# Editing an antibody Fv against a TetR-type protein

The starting design is an antibody Fv that sits across several helices of an HTH tetR-type domain-containing protein from Alphaproteobacteria.

Target: MTEVAPRRQRGPDPWIEAAYVLLAEQGHSAVTIERLTAATAKTRGSFYHHFGSMETFVARLVADWQERNTERIVRLAHATREPGKRRRVLNREAGQLDARVETAFRIWAGLDPQVREACDAVDDRRVSVLAQDLVEFARALGCDLPEQEATALAQIEYAAFIGGMLLASKGKGSFLLDLGPKYDDMLTAYLKRRQG

Starting design: VH: EVQLVESGGGLVQPGGSLRLSCAASGFTVEDYNMHWVRQAPGKGLEWVARIFPRRGYFNYADSVKGRFTISADTSKNTAYLQMNSLRAEDTAVYYCARNADGSINYSLAYWGQGTLVTVSS VL: DIQMTQSPSSLSASVGDRVTITCRASQDIIDRFAWYQQKPGKAPKLLIYSADTLQSGVPSRFSGSGSGTDFTLTISSLQPEDFATYYCQQALLLPLTFGQGTKVEIK

Numbering is sequential along each chain. Heavy-chain Arg50, Arg55, Tyr57 and Tyr106 meet an acidic patch formed by target Glu117, Asp120 and Asp124, while the light chain covers target Phe51 to Arg60. All structures and effects on binding are computed estimates, not measurements. Each mutant is compared with the parent, the best design so far.

## Mutant 1

Changing heavy-chain Tyr106 to Ser and light-chain Asp31 to Thr and Leu93 to Gln leaves predicted affinity about as is. The short serine loses the hydrogen bond to target Glu117, and Gln93 trades packing on target Glu55 for a hydrogen bond to Thr56. The pose shifts, and gains may offset losses.

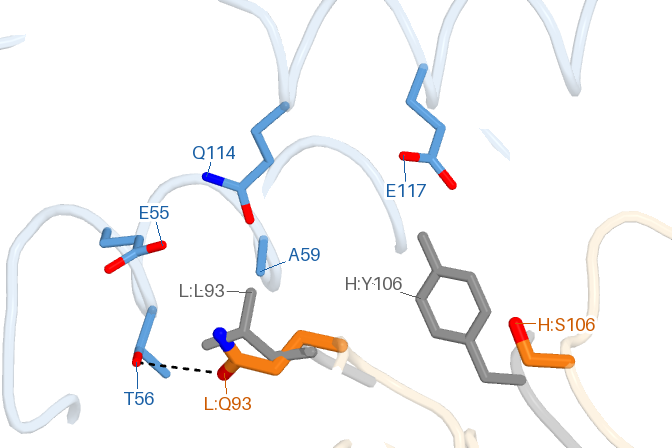
Light-chain Leu93 to Gln and heavy-chain Tyr106 to Ser near target Glu55, Thr56 and Glu117, with old side chains gray, new ones orange and target residues blue. Each close-up shows one of several predicted models, with close polar atoms joined by dashes; the text follows the consensus of the predictions, so the two can differ.

## Mutant 2

With heavy-chain Arg50 to Tyr and light-chain Asp31 to Glu and Leu93 to Ile, binding drops, per the model. Ile93 adds packing on target Ala59, but Tyr50 offers target Glu117 only a hydrogen bond where arginine made a salt bridge. The missing charge is a likely cost.

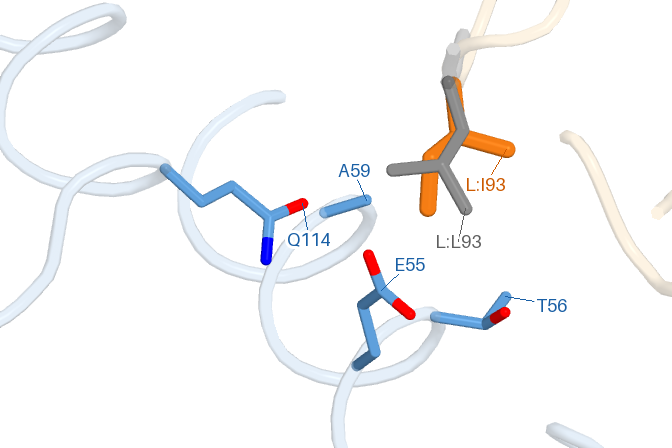
Light-chain Leu93 to Ile near target Glu55, Thr56 and Ala59.

## Mutant 3

After heavy-chain Ser103 to Met and light-chain Asp28 to Asn and Ser50 to Asn, the modelled interface is plausibly less stable. Met103 gains packing around target Gln66 and Val122, and Asn50 reaches target Arg7. Neutral Asn28, however, loses the salt bridge to target Arg60, which may outweigh both.

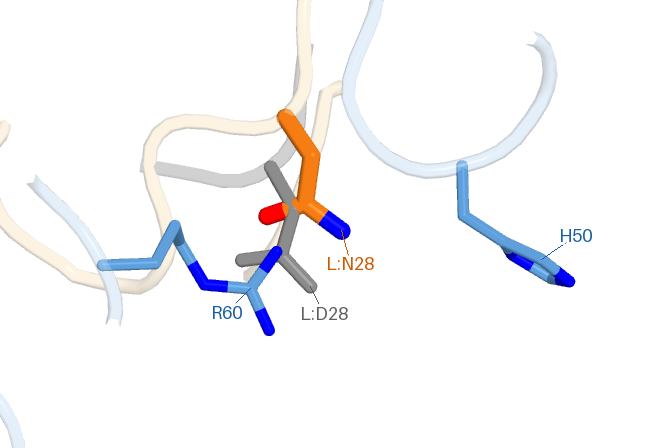
Light-chain Asp28 to Asn near target His50 and Arg60.

## Mutant 4

Heavy-chain Tyr57 to Phe and Ser103 to Ala, with light-chain Leu93 to Ile, appear to boost predicted binding. Phe57, in CDR-H2, gives up the hydrogen bond to target Asp120 but packs on Arg116 as well as Glu117. Ile93, in CDR-L3, again extends to target Ala59, while Ala103 makes no lasting contact. Broader nonpolar packing may explain the gain, though no edit is isolated. All three carry forward into the new parent.

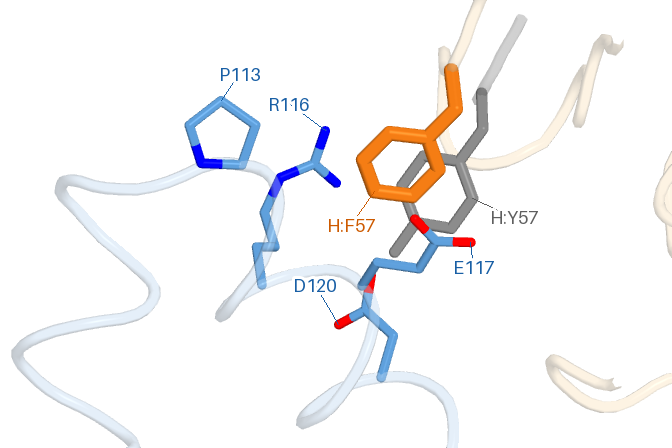
Heavy-chain Tyr57 to Phe near target Arg116, Glu117 and Asp120.

## Mutant 5

Changing heavy-chain Ile104 to Ala and light-chain Ile30 to Glu and Arg32 to Ile sharply weakens predicted affinity. No reliable pose emerges. In the parent, Ile30 rests on target Arg60 and Arg32 hydrogen-bonds to target Gln66, so the light-chain edits may disrupt both contacts. Ile104 has no stable contact in this parent.

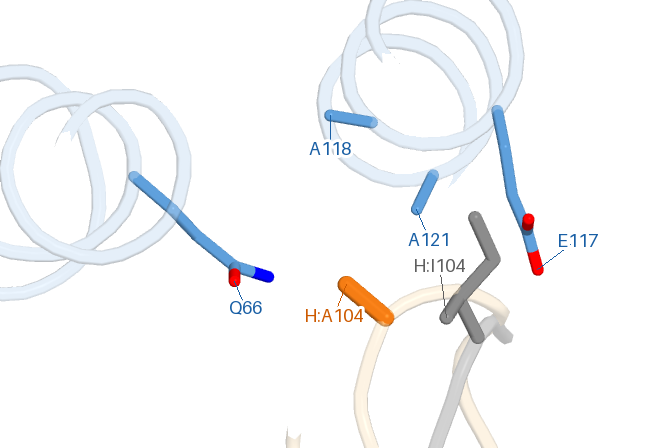
Heavy-chain Ile104 to Ala, overlaid on the parent's pose, near target Glu117 and Ala118.

## Mutant 6

With heavy-chain Phe58 to Ile, Ile104 to His and Tyr106 to Lys, binding holds roughly steady, per the model. His104 gains packing on target Ala121, while Lys106 only grazes Glu117 despite its complementary charge. Position 58 stays off the target. As in mutant 1, the Tyr106 hydrogen bond seems replaceable.

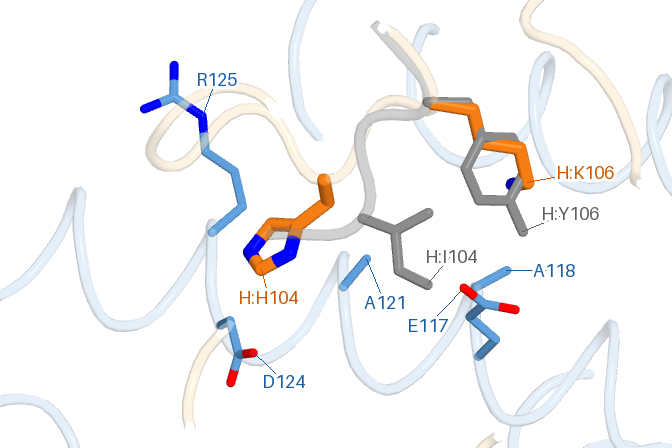
Heavy-chain Ile104 to His and Tyr106 to Lys near target Glu117 and Ala121.

## Mutant 7

After light-chain Asp28 to Tyr, Arg32 to Thr and Leu92 to Asp, the modelled interface is plausibly far less stable. The Fv finds no dependable placement. Tyrosine cannot reproduce Asp28's salt bridges to target Arg10 and Arg60, and Asp92 puts a charge where leucine lay against target Ala59 and Arg60. Either could contribute, as could shortening Arg32.

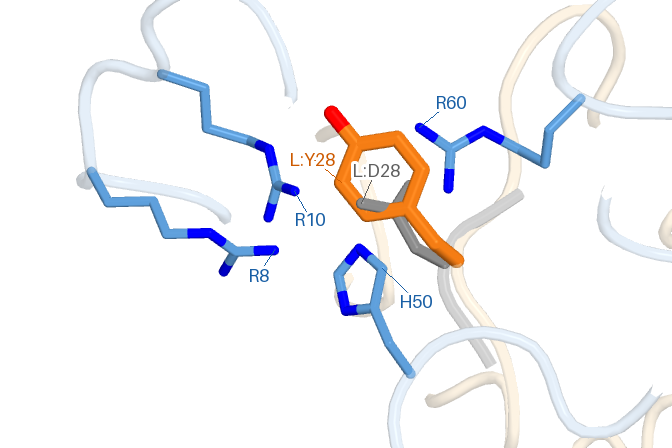
Light-chain Asp28 to Tyr, overlaid on the parent's pose, near target Arg10 and Arg60.

## Mutant 8

Heavy-chain Phe57 to Tyr and Ile104 to Val, with light-chain Leu92 to Arg, appear to compromise predicted binding severely. The pose is uncertain. Since the starting design accommodates Tyr57, a likelier culprit is Arg92, which would bring a positive charge up against target Arg60.

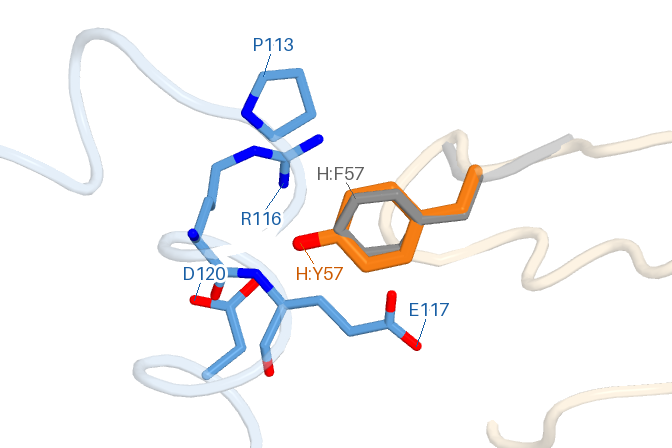
Heavy-chain Phe57 to Tyr, overlaid on the parent's pose, near target Arg116, Glu117 and Asp120.

## Mutant 9

Changing heavy-chain Ile104 to Phe and light-chain Asp28 to Pro and Ile30 to Val greatly weakens predicted affinity. No convincing complex forms. Proline removes the charge facing target Arg10 and Arg60 and may reshape CDR-L1, while valine offers Arg60 less packing surface.

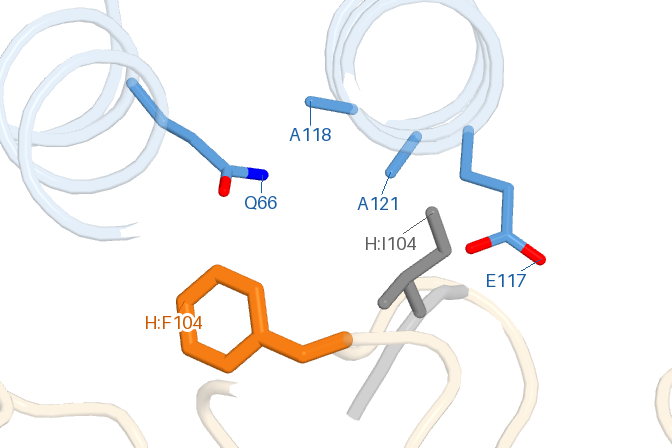
Heavy-chain Ile104 to Phe near target Gln66, Ala118 and Ala121.

## Mutant 10

With heavy-chain Phe57 to Arg and light-chain Asp28 to Leu and Ile30 to Asp, binding drops steeply, per the model. The placement is unresolved. An acid at position 30 apparently cannot rescue this combination, which removes Asp28's salt bridges and the ring lying on target Arg116 and Glu117.

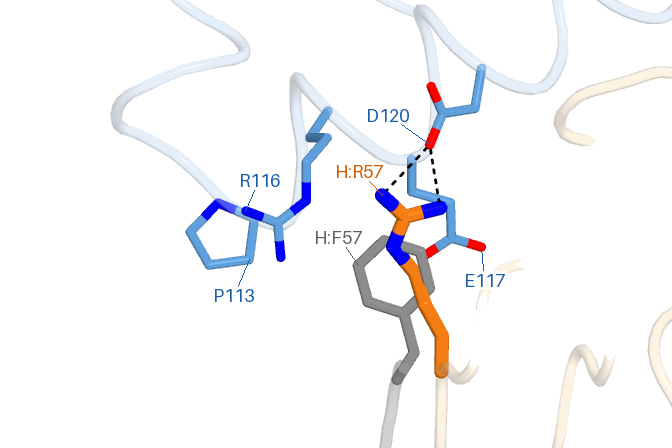
Heavy-chain Phe57 to Arg near target Arg116, Glu117 and Asp120.

## Mutant 11

After heavy-chain Asn33 to Ser, Ala100 to Leu and Gly102 to Arg, the modelled interface is plausibly more stable. Arg102 reaches from CDR-H3 to form a salt bridge with target Asp124, where glycine made no contact. Heavy-chain Ile104 also regains packing on target Val62 and Ala118. Ser33, like the asparagine, only brushes target Glu117, and Leu100 has no lasting contact, though either could help shape the loops. This mutant becomes the parent.

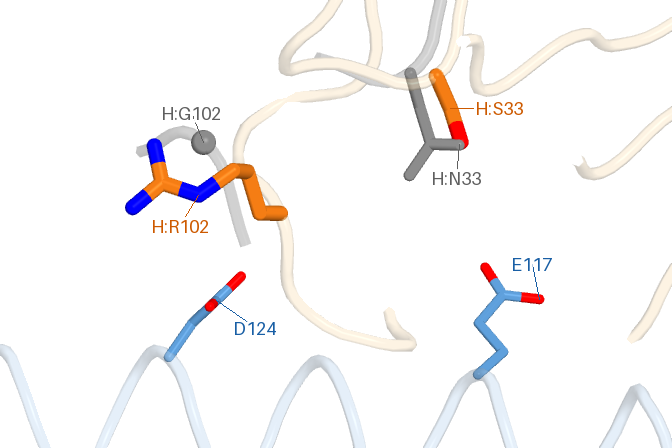
Heavy-chain Gly102 to Arg and Asn33 to Ser near target Glu117 and Asp124.

## Mutant 12

Heavy-chain Arg50 to Lys and Ile104 to Thr, with light-chain Asp28 to Trp, appear to compromise predicted binding badly. No trustworthy pose results. Lysine keeps the charge facing target Glu117, but threonine makes a packing residue smaller and more polar. Tryptophan puts uncharged bulk beside target Arg10 and Arg60, perhaps the greatest cost.

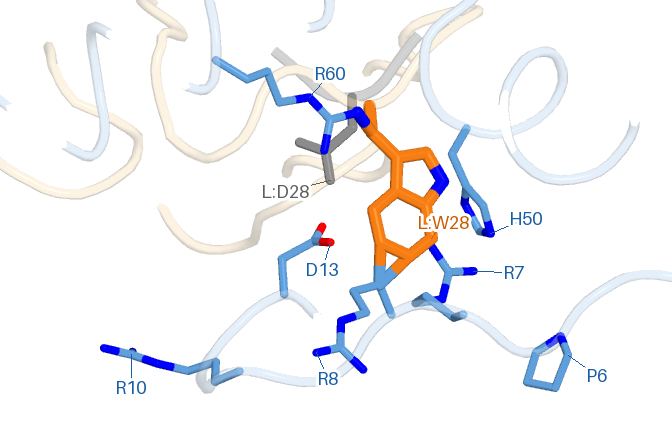
Light-chain Asp28 to Trp near target Arg10, His50 and Arg60.

## Mutant 13

Changing heavy-chain Tyr106 to Leu and light-chain Gln27 to Asn and Asp28 to Leu weakens predicted affinity. Asn27 still touches target Phe51, but Leu28 contacts target His50 in place of Arg10 and Arg60. Leu106 loses target Glu117, and heavy-chain Arg102 loses its salt bridge. Because earlier mutants tolerate replacing Tyr106, the Asp28 edit is the stronger suspect.

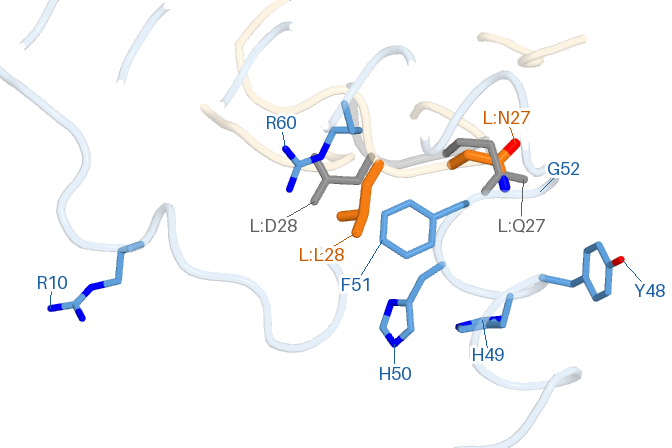
Light-chain Gln27 to Asn and Asp28 to Leu near target His50, Phe51 and Arg60.

## Mutant 14

With heavy-chain Arg55 to Lys and light-chain Ile30 to Leu and Asp52 to Ser, binding stays about level, per the model. Lys55 preserves the contacts with target Arg116, Asp120 and Asp124, and Leu30 still lies on target Arg60. Salt bridges go from light-chain Asp52 to target Arg7, light-chain Asp28 to target Arg10 and heavy-chain Arg102 to target Asp124, so these may be secondary.

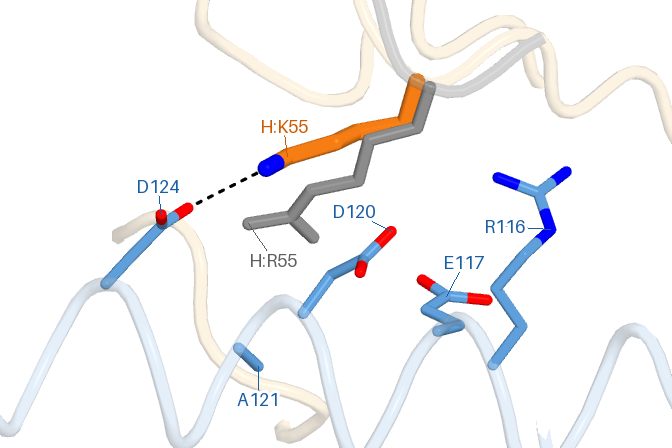
Heavy-chain Arg55 to Lys near target Arg116, Asp120 and Asp124.

## Mutant 15

After heavy-chain Phe57 to Trp and light-chain Arg32 to Ser and Asp52 to Asn, the modelled interface is plausibly much less stable. The pose cannot be trusted. Tryptophan may be too large for phenylalanine's place against target Pro113, Arg116 and Glu117. Arg32 only skims the target here, so its contacts offer little explanation.

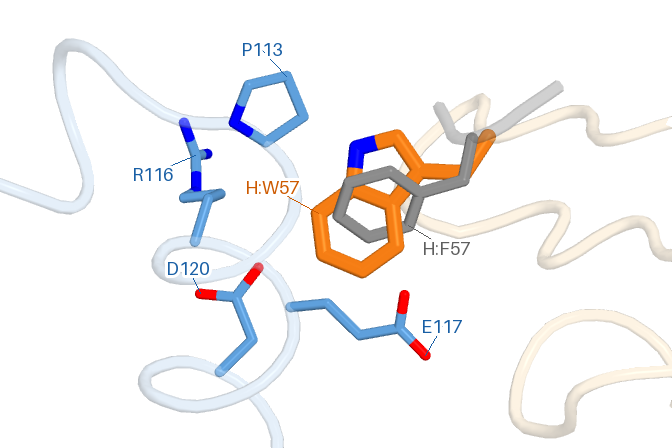
Heavy-chain Phe57 to Trp near target Pro113, Arg116 and Glu117.

## Mutant 16

Heavy-chain Ile104 to Val, with light-chain Arg32 to Tyr and Leu92 to Tyr, appears to reduce predicted binding heavily. The Fv has no clear placement. Tyr92 may crowd target Ala59 and Arg60, and valine may shorten the reach to target Val62 and Ala118.

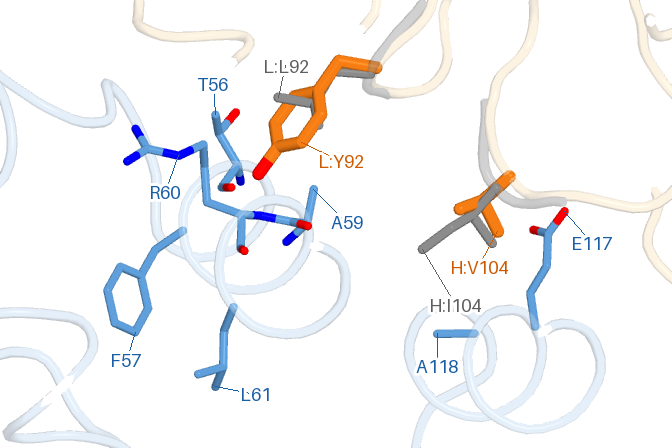
Heavy-chain Ile104 to Val and light-chain Leu92 to Tyr, overlaid on the parent's pose, near target Ala59, Arg60 and Ala118.

## The best design and what the target wants

Mutant 11 is the best overall, with a confidently predicted interface. It carries heavy-chain Ser33, Phe57, Leu100, Arg102 and Ala103, and light-chain Ile93.

Final design: VH: EVQLVESGGGLVQPGGSLRLSCAASGFTVEDYSMHWVRQAPGKGLEWVARIFPRRGFFNYADSVKGRFTISADTSKNTAYLQMNSLRAEDTAVYYCARNLDRAINYSLAYWGQGTLVTVSS VL: DIQMTQSPSSLSASVGDRVTITCRASQDIIDRFAWYQQKPGKAPKLLIYSADTLQSGVPSRFSGSGSGTDFTLTISSLQPEDFATYYCQQALILPLTFGQGTKVEIK

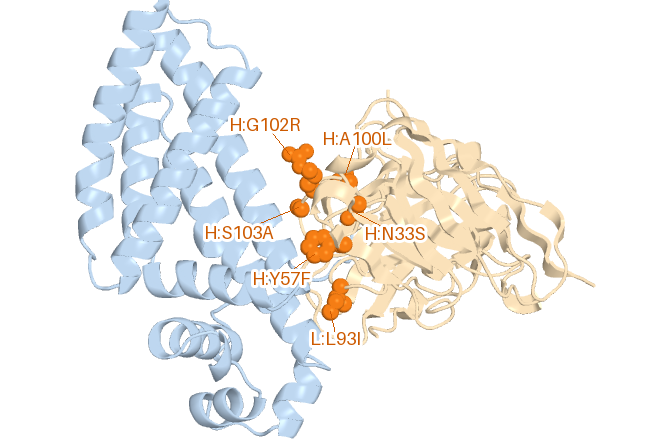
The final complex, with the target pale blue, the binder pale orange and side chains that differ from the start as orange spheres.

Edits always come in groups, so preferences at single positions are inferences. The predictions favor positive side chains at heavy-chain 50, 55 and 102, facing target Glu117 and Asp124, with lysine acceptable at 55. They also favor aspartate at light-chain 28, facing target Arg60: every mutant that replaces it fares worse.

Around these charges, the predictions favor moderately sized nonpolar side chains: heavy-chain Phe57 on target Pro113 to Glu117, heavy-chain Ile104 on target Val62 and Ala118, light-chain Ile30 or Leu30 on target Arg60, and light-chain Leu92 and Ile93 around target Ala59. Heavy-chain 106 is more tolerant.

The predictions argue against acids at light-chain 30, charged or aromatic residues at light-chain 92, and arginine or tryptophan at heavy-chain 57. Replacing light-chain Arg32 is also best avoided, since every mutant that does so loses a reliable pose.